Mutating an antibody against the copper chaperone PCu(A)C

The target, bacterial PCu(A)C: MKTGLLIPAIAMLAACQQPATLSVDKAWVRLSPVADAPASAYFTLKGGAKDETLTRVEAPEAARAEMHERVSKAGIESMADLKLVALRAGDQVVFAPGGKHVMLFGLQPSAQPGKTTPLVFTFASGQKITVSAKVVPPGGTAPSD

The starting antibody Fv: VH: QVQLVQSGAEVKKPGSSVKVSCKASGGPIRNFVISWVRQAPGQGLEWMGWIYPKYDATNYAQKFQGRVIITADESSNTAYMELNSLKSEDTAVYYCAKFKVIYEPPFGDGFVAFSDIWGQGTMVTVSS VL: DIVLTQTPLSLPVSLGDQASISCRSSQSLLDSNGYTFLHWYLQKPGQSPKLLIYKTSNRASGVPDRFSGSGSGTDFTLKISRVEAEDLGVYFCSQVDEGFRETFGAGTKLELK

Here is the predicted structure of the unmutated complex.
Amino acid sequence: MKTGLLIPAIAMLAACQQPATLSVDKAWVRLSPVADAPASAYFTLKGGAKDETLTRVEAPEAARAEMHERVSKAGIESMADLKLVALRAGDQVVFAPGGKHVMLFGLQPSAQPGKTTPLVFTFASGQKITVSAKVVPPGGTAPSD
Amino acid sequence: QVQLVQSGAEVKKPGSSVKVSCKASGGPIRNFVISWVRQAPGQGLEWMGWIYPKYDATNYAQKFQGRVIITADESSNTAYMELNSLKSEDTAVYYCAKFKVIYEPPFGDGFVAFSDIWGQGTMVTVSS
Amino acid sequence: DIVLTQTPLSLPVSLGDQASISCRSSQSLLDSNGYTFLHWYLQKPGQSPKLLIYKTSNRASGVPDRFSGSGSGTDFTLKISRVEAEDLGVYFCSQVDEGFRETFGAGTKLELK
């Protein structure tokens, strides 16, 4: 009788990976090339153990922040306000140039390239996350780690 | 009202460097995005890089990365483009230009930029 | 990288003709507001390029209304309703992205037959 195939316990242990942690990664702010026009903020939302809904993004050094998204339908691009952003457990939502972004109105002059500015994320669960976003000049790209 | 006046033509040997100047008038250069573009004889336009002196920010086209240095001197209101390790293929007219940048509310993280003012060009000839 | 392809590369005309120049982008040029970032320059012999049309259809200051631009997405056209001698030269389309990186078409030479 041939010995049965032993499936290693390692394969079954892979299903017990650490649960994801709700986080906001790679936050950065690009200054506007035009006086009095809004700066823009970008980041990656990473889902934790539970489904979440992002309800608000704030920048304490800005007068106002608004979430927006470029939407492409049949080759036609448009802009939509984002009131809520759904974030499934373990998933990611990317805010990047040309897609989802946060417009920062009235950003204080102290927010300069080479420095950081805080961003505050409020979720429907009542959780808040604060991160330091790297500031880049107009024409800058996502900062490297 | 804004004008860009460039330095005169240059003849260079292979392996040397050239530094072209671009003097601005009609406004402080610190507030301008200054772009550098070249044109080989009988050829099209090729973007090289830009400087935004207000933020001490530069960006270079990948083709020129490591060979080009773009700088500005706010006290003389002048931008400079230096191209190193010259080859015969670098024979071209070199232009500086000022971007005009437009943001039209209410939406989006986008803006529109284009070269609205050009310098007269500087011929650089690289020959042995 | 965005590639702009112009056609034709040479356009022989007689004075008074209508002329049409095409520029095709390898990617859509629509921004988040639905604006299109395609521009046109004219370079006359021995001169630097000069802005002709910005944002697809807006004439620069001093540009006659015989010049018109149109298009969206990937396909753009510059038209000259009645060619005059001062219109001869090389026409370039261009775009500038959010990083201020600029690309140009290869150019279209408008010349007399």

The site combines proline-rich target loops, around Pro33 and Pro138, with strands carrying Arg30, Tyr42, Arg70 and Met79. Antibody residues are marked heavy or light, and numbering is sequential along each chain. Every structure and binding outcome here comes from computation, and none is measured. Each variant is made from the incumbent, the best design so far, and compared with it.

Is binding impaired by light E98D? Not at all; it is predicted to improve, and this variant becomes the incumbent. The shorter acid in CDR-L3 keeps the salt bridge to target Arg30 and also rests against that residue. Elsewhere, heavy Asp109 gains a salt bridge to target Arg70 and heavy Phe107 meets target Glu77, so the benefit may reflect a wider adjustment.

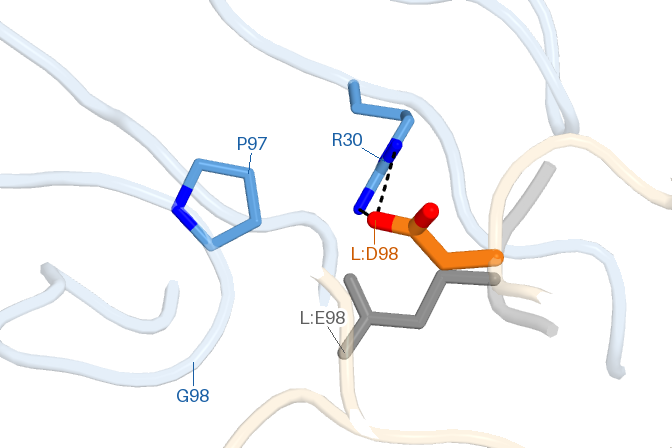
Light E98D near target Arg30, Pro97 and Gly98, with the old side chain gray, the new one orange and target residues blue. Dashes in these pictures mark polar contacts in a single prediction; only those that persist from model to model count as bonds in the text.

Do heavy Y52W and light G99S favour binding or disfavour it? They disfavour it in the model, so the incumbent stays. Heavy Trp52 keeps tyrosine's contact with target Pro138 and adds Pro33. Light Ser99 hydrogen-bonds to the backbone of target Gly139, which glycine only grazes. These added contacts do not explain the setback, and neither mutation can be singled out.

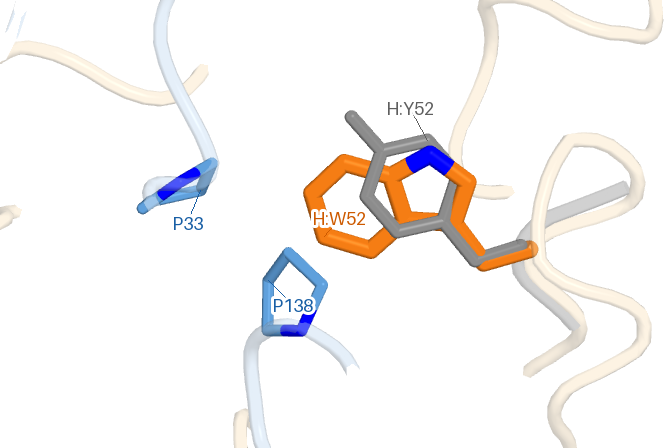
Heavy Y52W beside target Pro33 and Pro138.

Is there any binding benefit from heavy V101F with light G99N? Yes, a predicted benefit, and both are carried forward. Light Asn99 hydrogen-bonds to the target backbone at Gly139 and Gly140, where the lack of side chains plausibly leaves room for an amide. Heavy Phe101 keeps valine's contact with target Pro33 but loses Val34, and heavy Phe107 leaves target Glu77. The new hydrogen bonds may help, but the credit belongs to the pair.

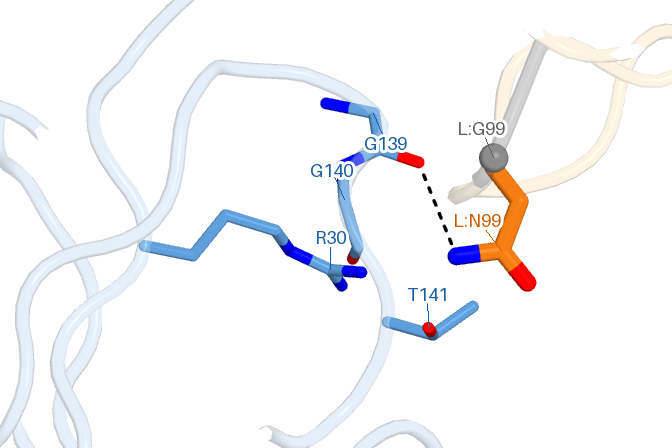
Light G99N near target Gly139, Gly140 and Thr141.

Is heavy G108S bad news for binding? No, the prediction is neutral, and the incumbent stays. Glycine at this CDR-H3 position only brushes target His101 and Met103, whereas serine lies against Met103 and hydrogen-bonds to target His68. Heavy Asp109, however, loses its hydrogen bond to target Tyr42, which may cancel the gain.

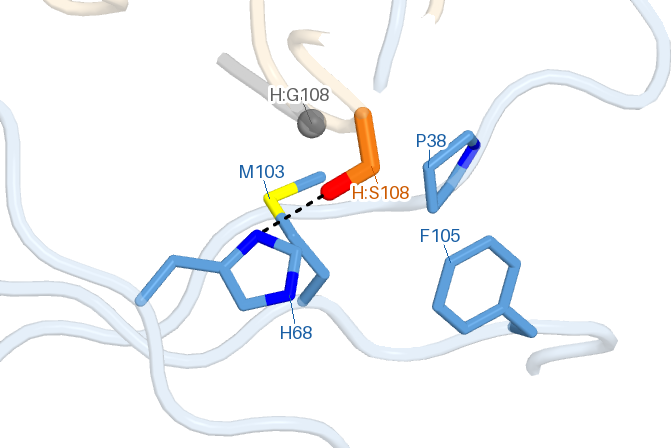
Heavy G108S near target His68 and Met103.

Are heavy D109E and light N99D harmful or helpful to the complex? Harmful, by prediction, and both are dropped. Heavy Glu109 still hydrogen-bonds to target Tyr42, but its salt bridge moves from target Arg70 to Arg30. Light Asp99 gives up asparagine's bonds to the target backbone and also pairs with Arg30, while light Asp98 loses that arginine. The acids seem to compete for one positive charge.

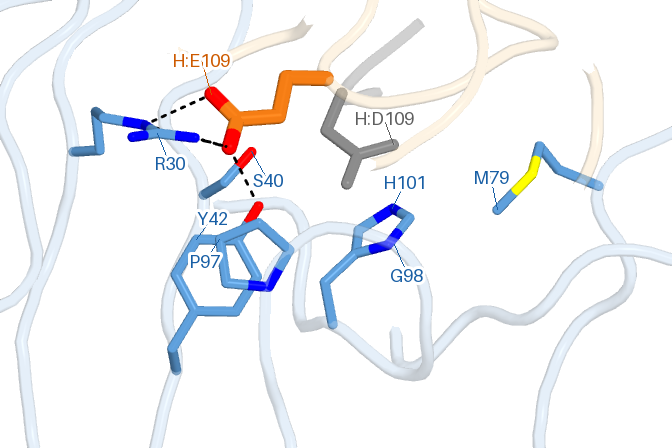
Heavy D109E among target Arg30, Ser40, Tyr42 and His101.

Does the antibody bind better with light L30F and light D98E? No, computed binding is about the same, and neither is kept. Light Phe30 lies against target Glu77 as leucine does. Light Glu98 keeps the salt bridge to target Arg30, with its packing shifted to Pro97. Light Asp31 also comes close to target Glu77, a potentially repulsive pairing, without evident net cost.

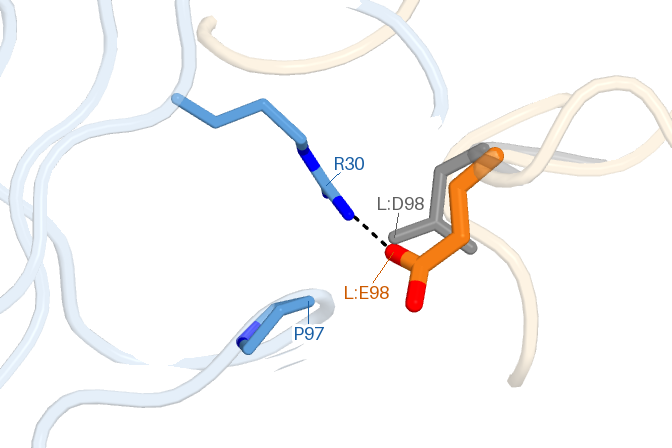
Light D98E beside target Arg30 and Pro97.

Is binding impaired by heavy F107W? No, it is predicted to be preserved, and the incumbent stands. Phenylalanine's contact with target Met79 gives way to a backbone hydrogen bond with target Arg70, apparently an even exchange.

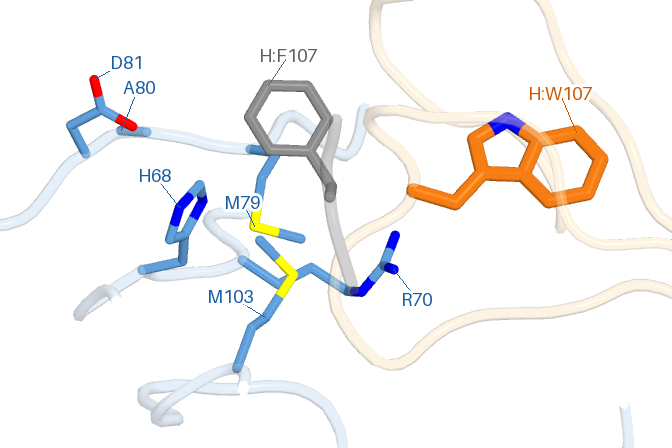
Heavy F107W near target Arg70, Met79 and Met103.

Do heavy F111D and light N99I favour binding or disfavour it? Neither, the model suggests, so the incumbent remains. Heavy Phe111 covers target Pro33, Val34 and Ala37; aspartate keeps Pro33 and hydrogen-bonds to target Ser32. Light Ile99 makes the opposite trade, replacing hydrogen bonds with packing against target Gly139 and Thr141. Each mutation may be tolerated, or one may offset the other.

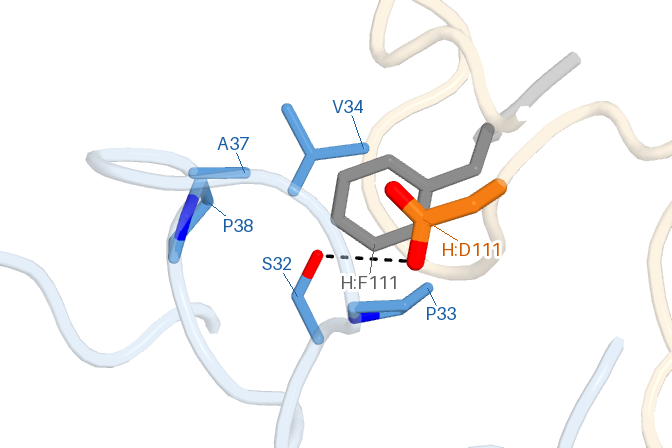
Heavy F111D near target Ser32, Pro33, Val34 and Ala37.

Any binding benefit from light S28Y? No benefit and no harm are predicted, and it is not adopted. Neither serine nor tyrosine makes lasting contact with the target from this CDR-L1 position, which probably explains the indifference.

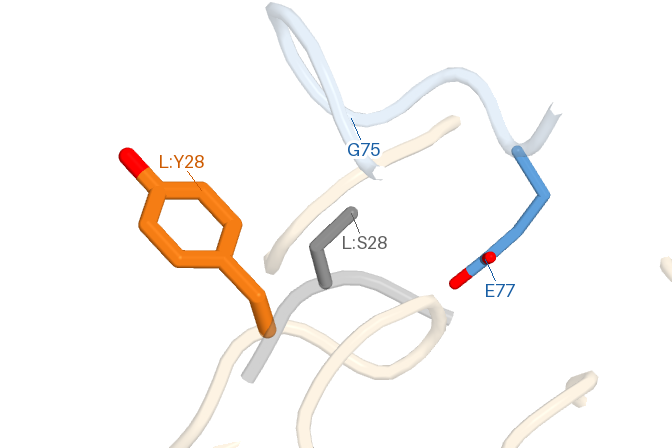
Light S28Y with target Gly75 and Glu77.

Is heavy Y52R bad news for binding? Yes, predicted binding suffers, and tyrosine stays. Its ring in CDR-H2 rests against target Pro138, whereas arginine loses that contact and only skims target Pro33. Aromatic faces suit proline rings, and a flexible, charged side chain is probably a poor substitute here.

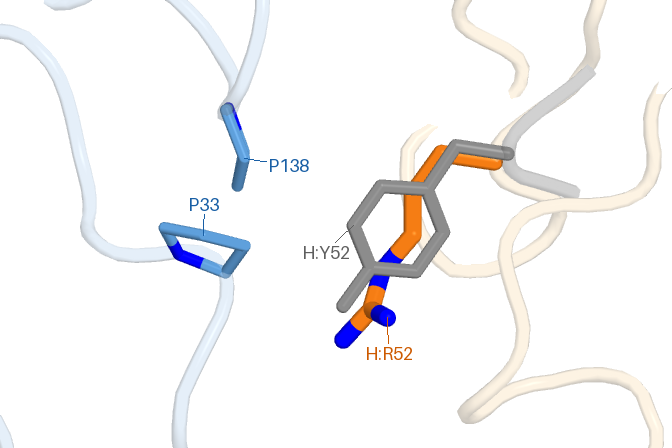
Heavy Y52R with target Pro33 and Pro138.

Are light D98N and light F100L harmful or helpful to the complex? Harmful in the model, so the incumbent holds. Uncharged light Asn98 loses the salt bridge to target Arg30. Light Leu100 keeps target Gly139 but no longer reaches Pro33 or Pro138, and heavy Trp50 loses Gly139. New contacts elsewhere, with target Arg70, Glu77 and Met79, evidently do not compensate. The missing charge, the missing ring or both could be responsible.

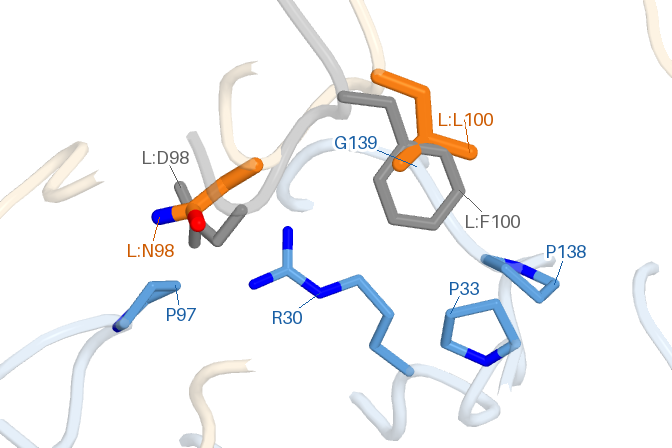
Light D98N and light F100L with target Arg30, Pro33, Pro138 and Gly139.

Does the antibody bind better with heavy Y103F and heavy F107W? No, it is expected to bind about as well, and neither is kept. Without the hydroxyl, heavy Phe103 still meets target Ala37 and Pro38 but loses Val34. Heavy Trp107 exchanges target Met79 for Met103, so both positions retain nonpolar partners.

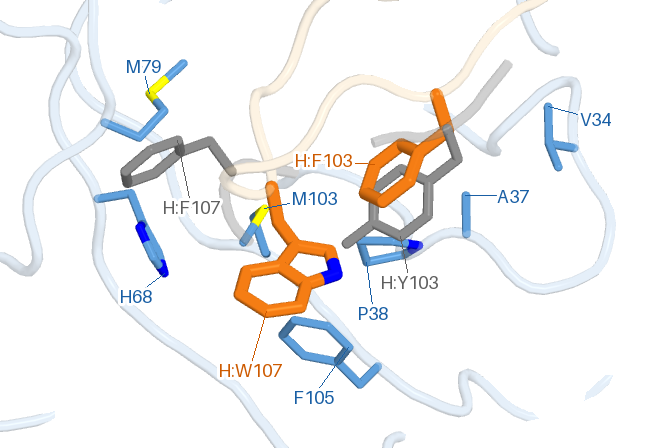
Heavy Y103F and heavy F107W with target Val34, Ala37, Pro38, Met79 and Met103.

Is binding impaired by heavy Y55F with heavy P106Y? No, modelled binding is preserved, and the incumbent is unchanged. Heavy Phe55 sits against target Leu31, Pro113, Pro137 and Pro138 just as tyrosine does, suggesting that the ring does the work. Heavy Tyr106 only grazes target Met79, while the proline it replaces has no persistent target contact.

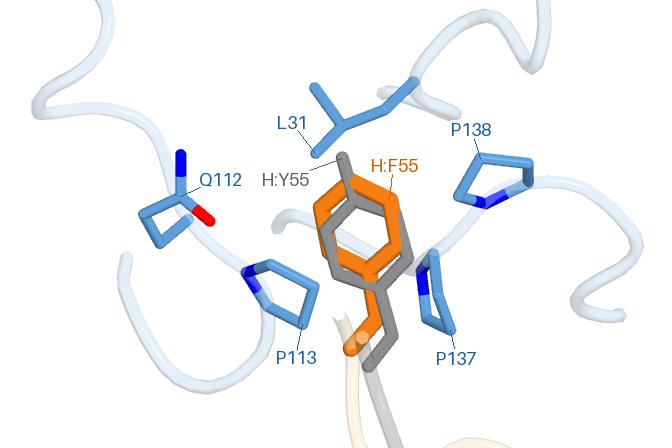
Heavy Y55F among target Leu31, Pro113, Pro137 and Pro138.

Does heavy D109T favour binding or disfavour it? Neither, by prediction, so aspartate stays. Threonine gives up the salt bridge to target Arg70, the hydrogen bond to Tyr42 and the contact with His101, settling against target Pro38, Ser40 and Met103 instead. Packing can apparently stand in for charge at this position.

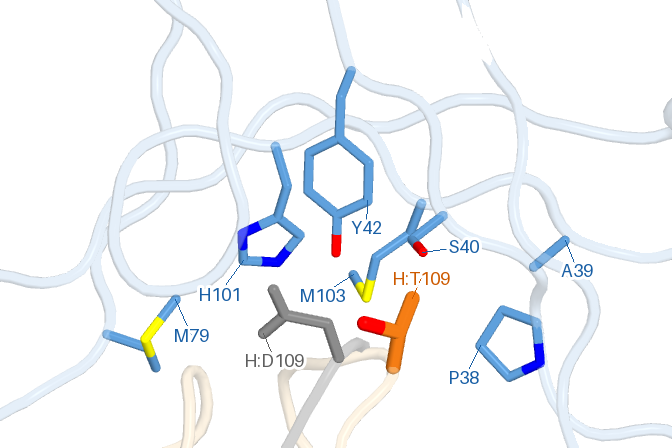
Heavy D109T among target Pro38, Ser40, Tyr42 and Met103.

Any binding benefit from heavy F107L with light D98E? The prediction shows neither benefit nor harm, and the incumbent stays. Heavy Leu107 trades contact with target Met79 for a backbone hydrogen bond with Arg70. Light Glu98 retains the salt bridge to target Arg30 and leans on Pro97. Glutamate is again tolerated alongside another mutation, so aspartate's earlier advantage may depend on its surroundings.

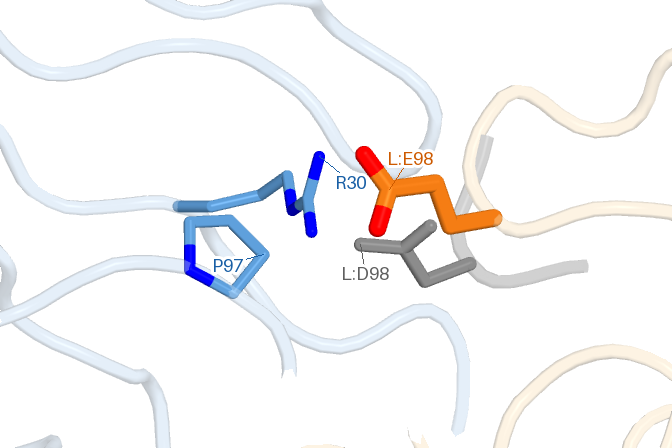
Light D98E with target Arg30 and Pro97.

The best design overall carries light E98D, light G99N and heavy V101F. It is predicted to be far better than the start, and its interface is modelled with confidence.

Its sequence: VH: QVQLVQSGAEVKKPGSSVKVSCKASGGPIRNFVISWVRQAPGQGLEWMGWIYPKYDATNYAQKFQGRVIITADESSNTAYMELNSLKSEDTAVYYCAKFKFIYEPPFGDGFVAFSDIWGQGTMVTVSS VL: DIVLTQTPLSLPVSLGDQASISCRSSQSLLDSNGYTFLHWYLQKPGQSPKLLIYKTSNRASGVPDRFSGSGSGTDFTLKISRVEAEDLGVYFCSQVDDNFRETFGAGTKLELK

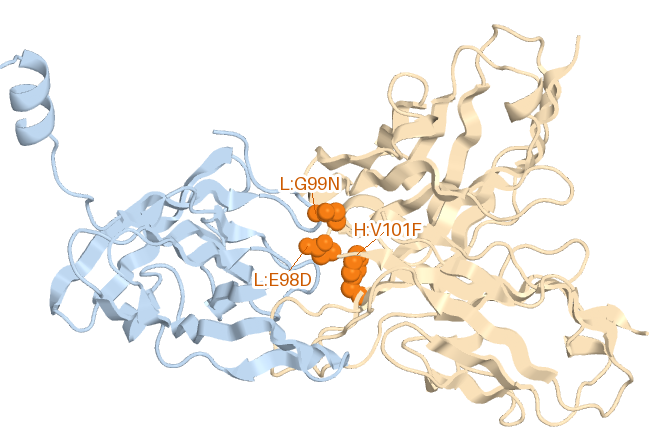
The final complex, with the target pale blue, the antibody pale orange and the side chains that differ from the start as orange spheres.

What does this target want from a binder? The predictions favour aromatic rings against its proline-rich loops. Heavy Tyr52, heavy Tyr55 and light Phe100 gather around target Pro138, with heavy Trp50 on neighbouring Gly139, while heavy Phe101, Tyr103 and Phe111 cover the target loop from Pro33 to Pro38. Tyrosine is the preferred choice at heavy 52, whereas phenylalanine appears acceptable at heavy 55 and 103, and heavy 111 can lose its ring in one paired variant.

The predictions also favour an acid at light 98 facing target Arg30, with aspartate ahead in the only isolated comparison. Asparagine at light 99, bonding to the backbone of target Gly139 and Gly140, is favoured together with heavy Phe101. Heavy 107 accepts other bulky nonpolar side chains, heavy 108 accepts serine, and heavy 109 accepts threonine.

They argue against arginine at heavy 52, against pairing heavy Trp52 with light Ser99, against crowding acids around target Arg30, and against removing the light 98 charge and the light 100 ring together. Extra contacts alone do not ensure better predicted binding, so each needs weighing against what it displaces.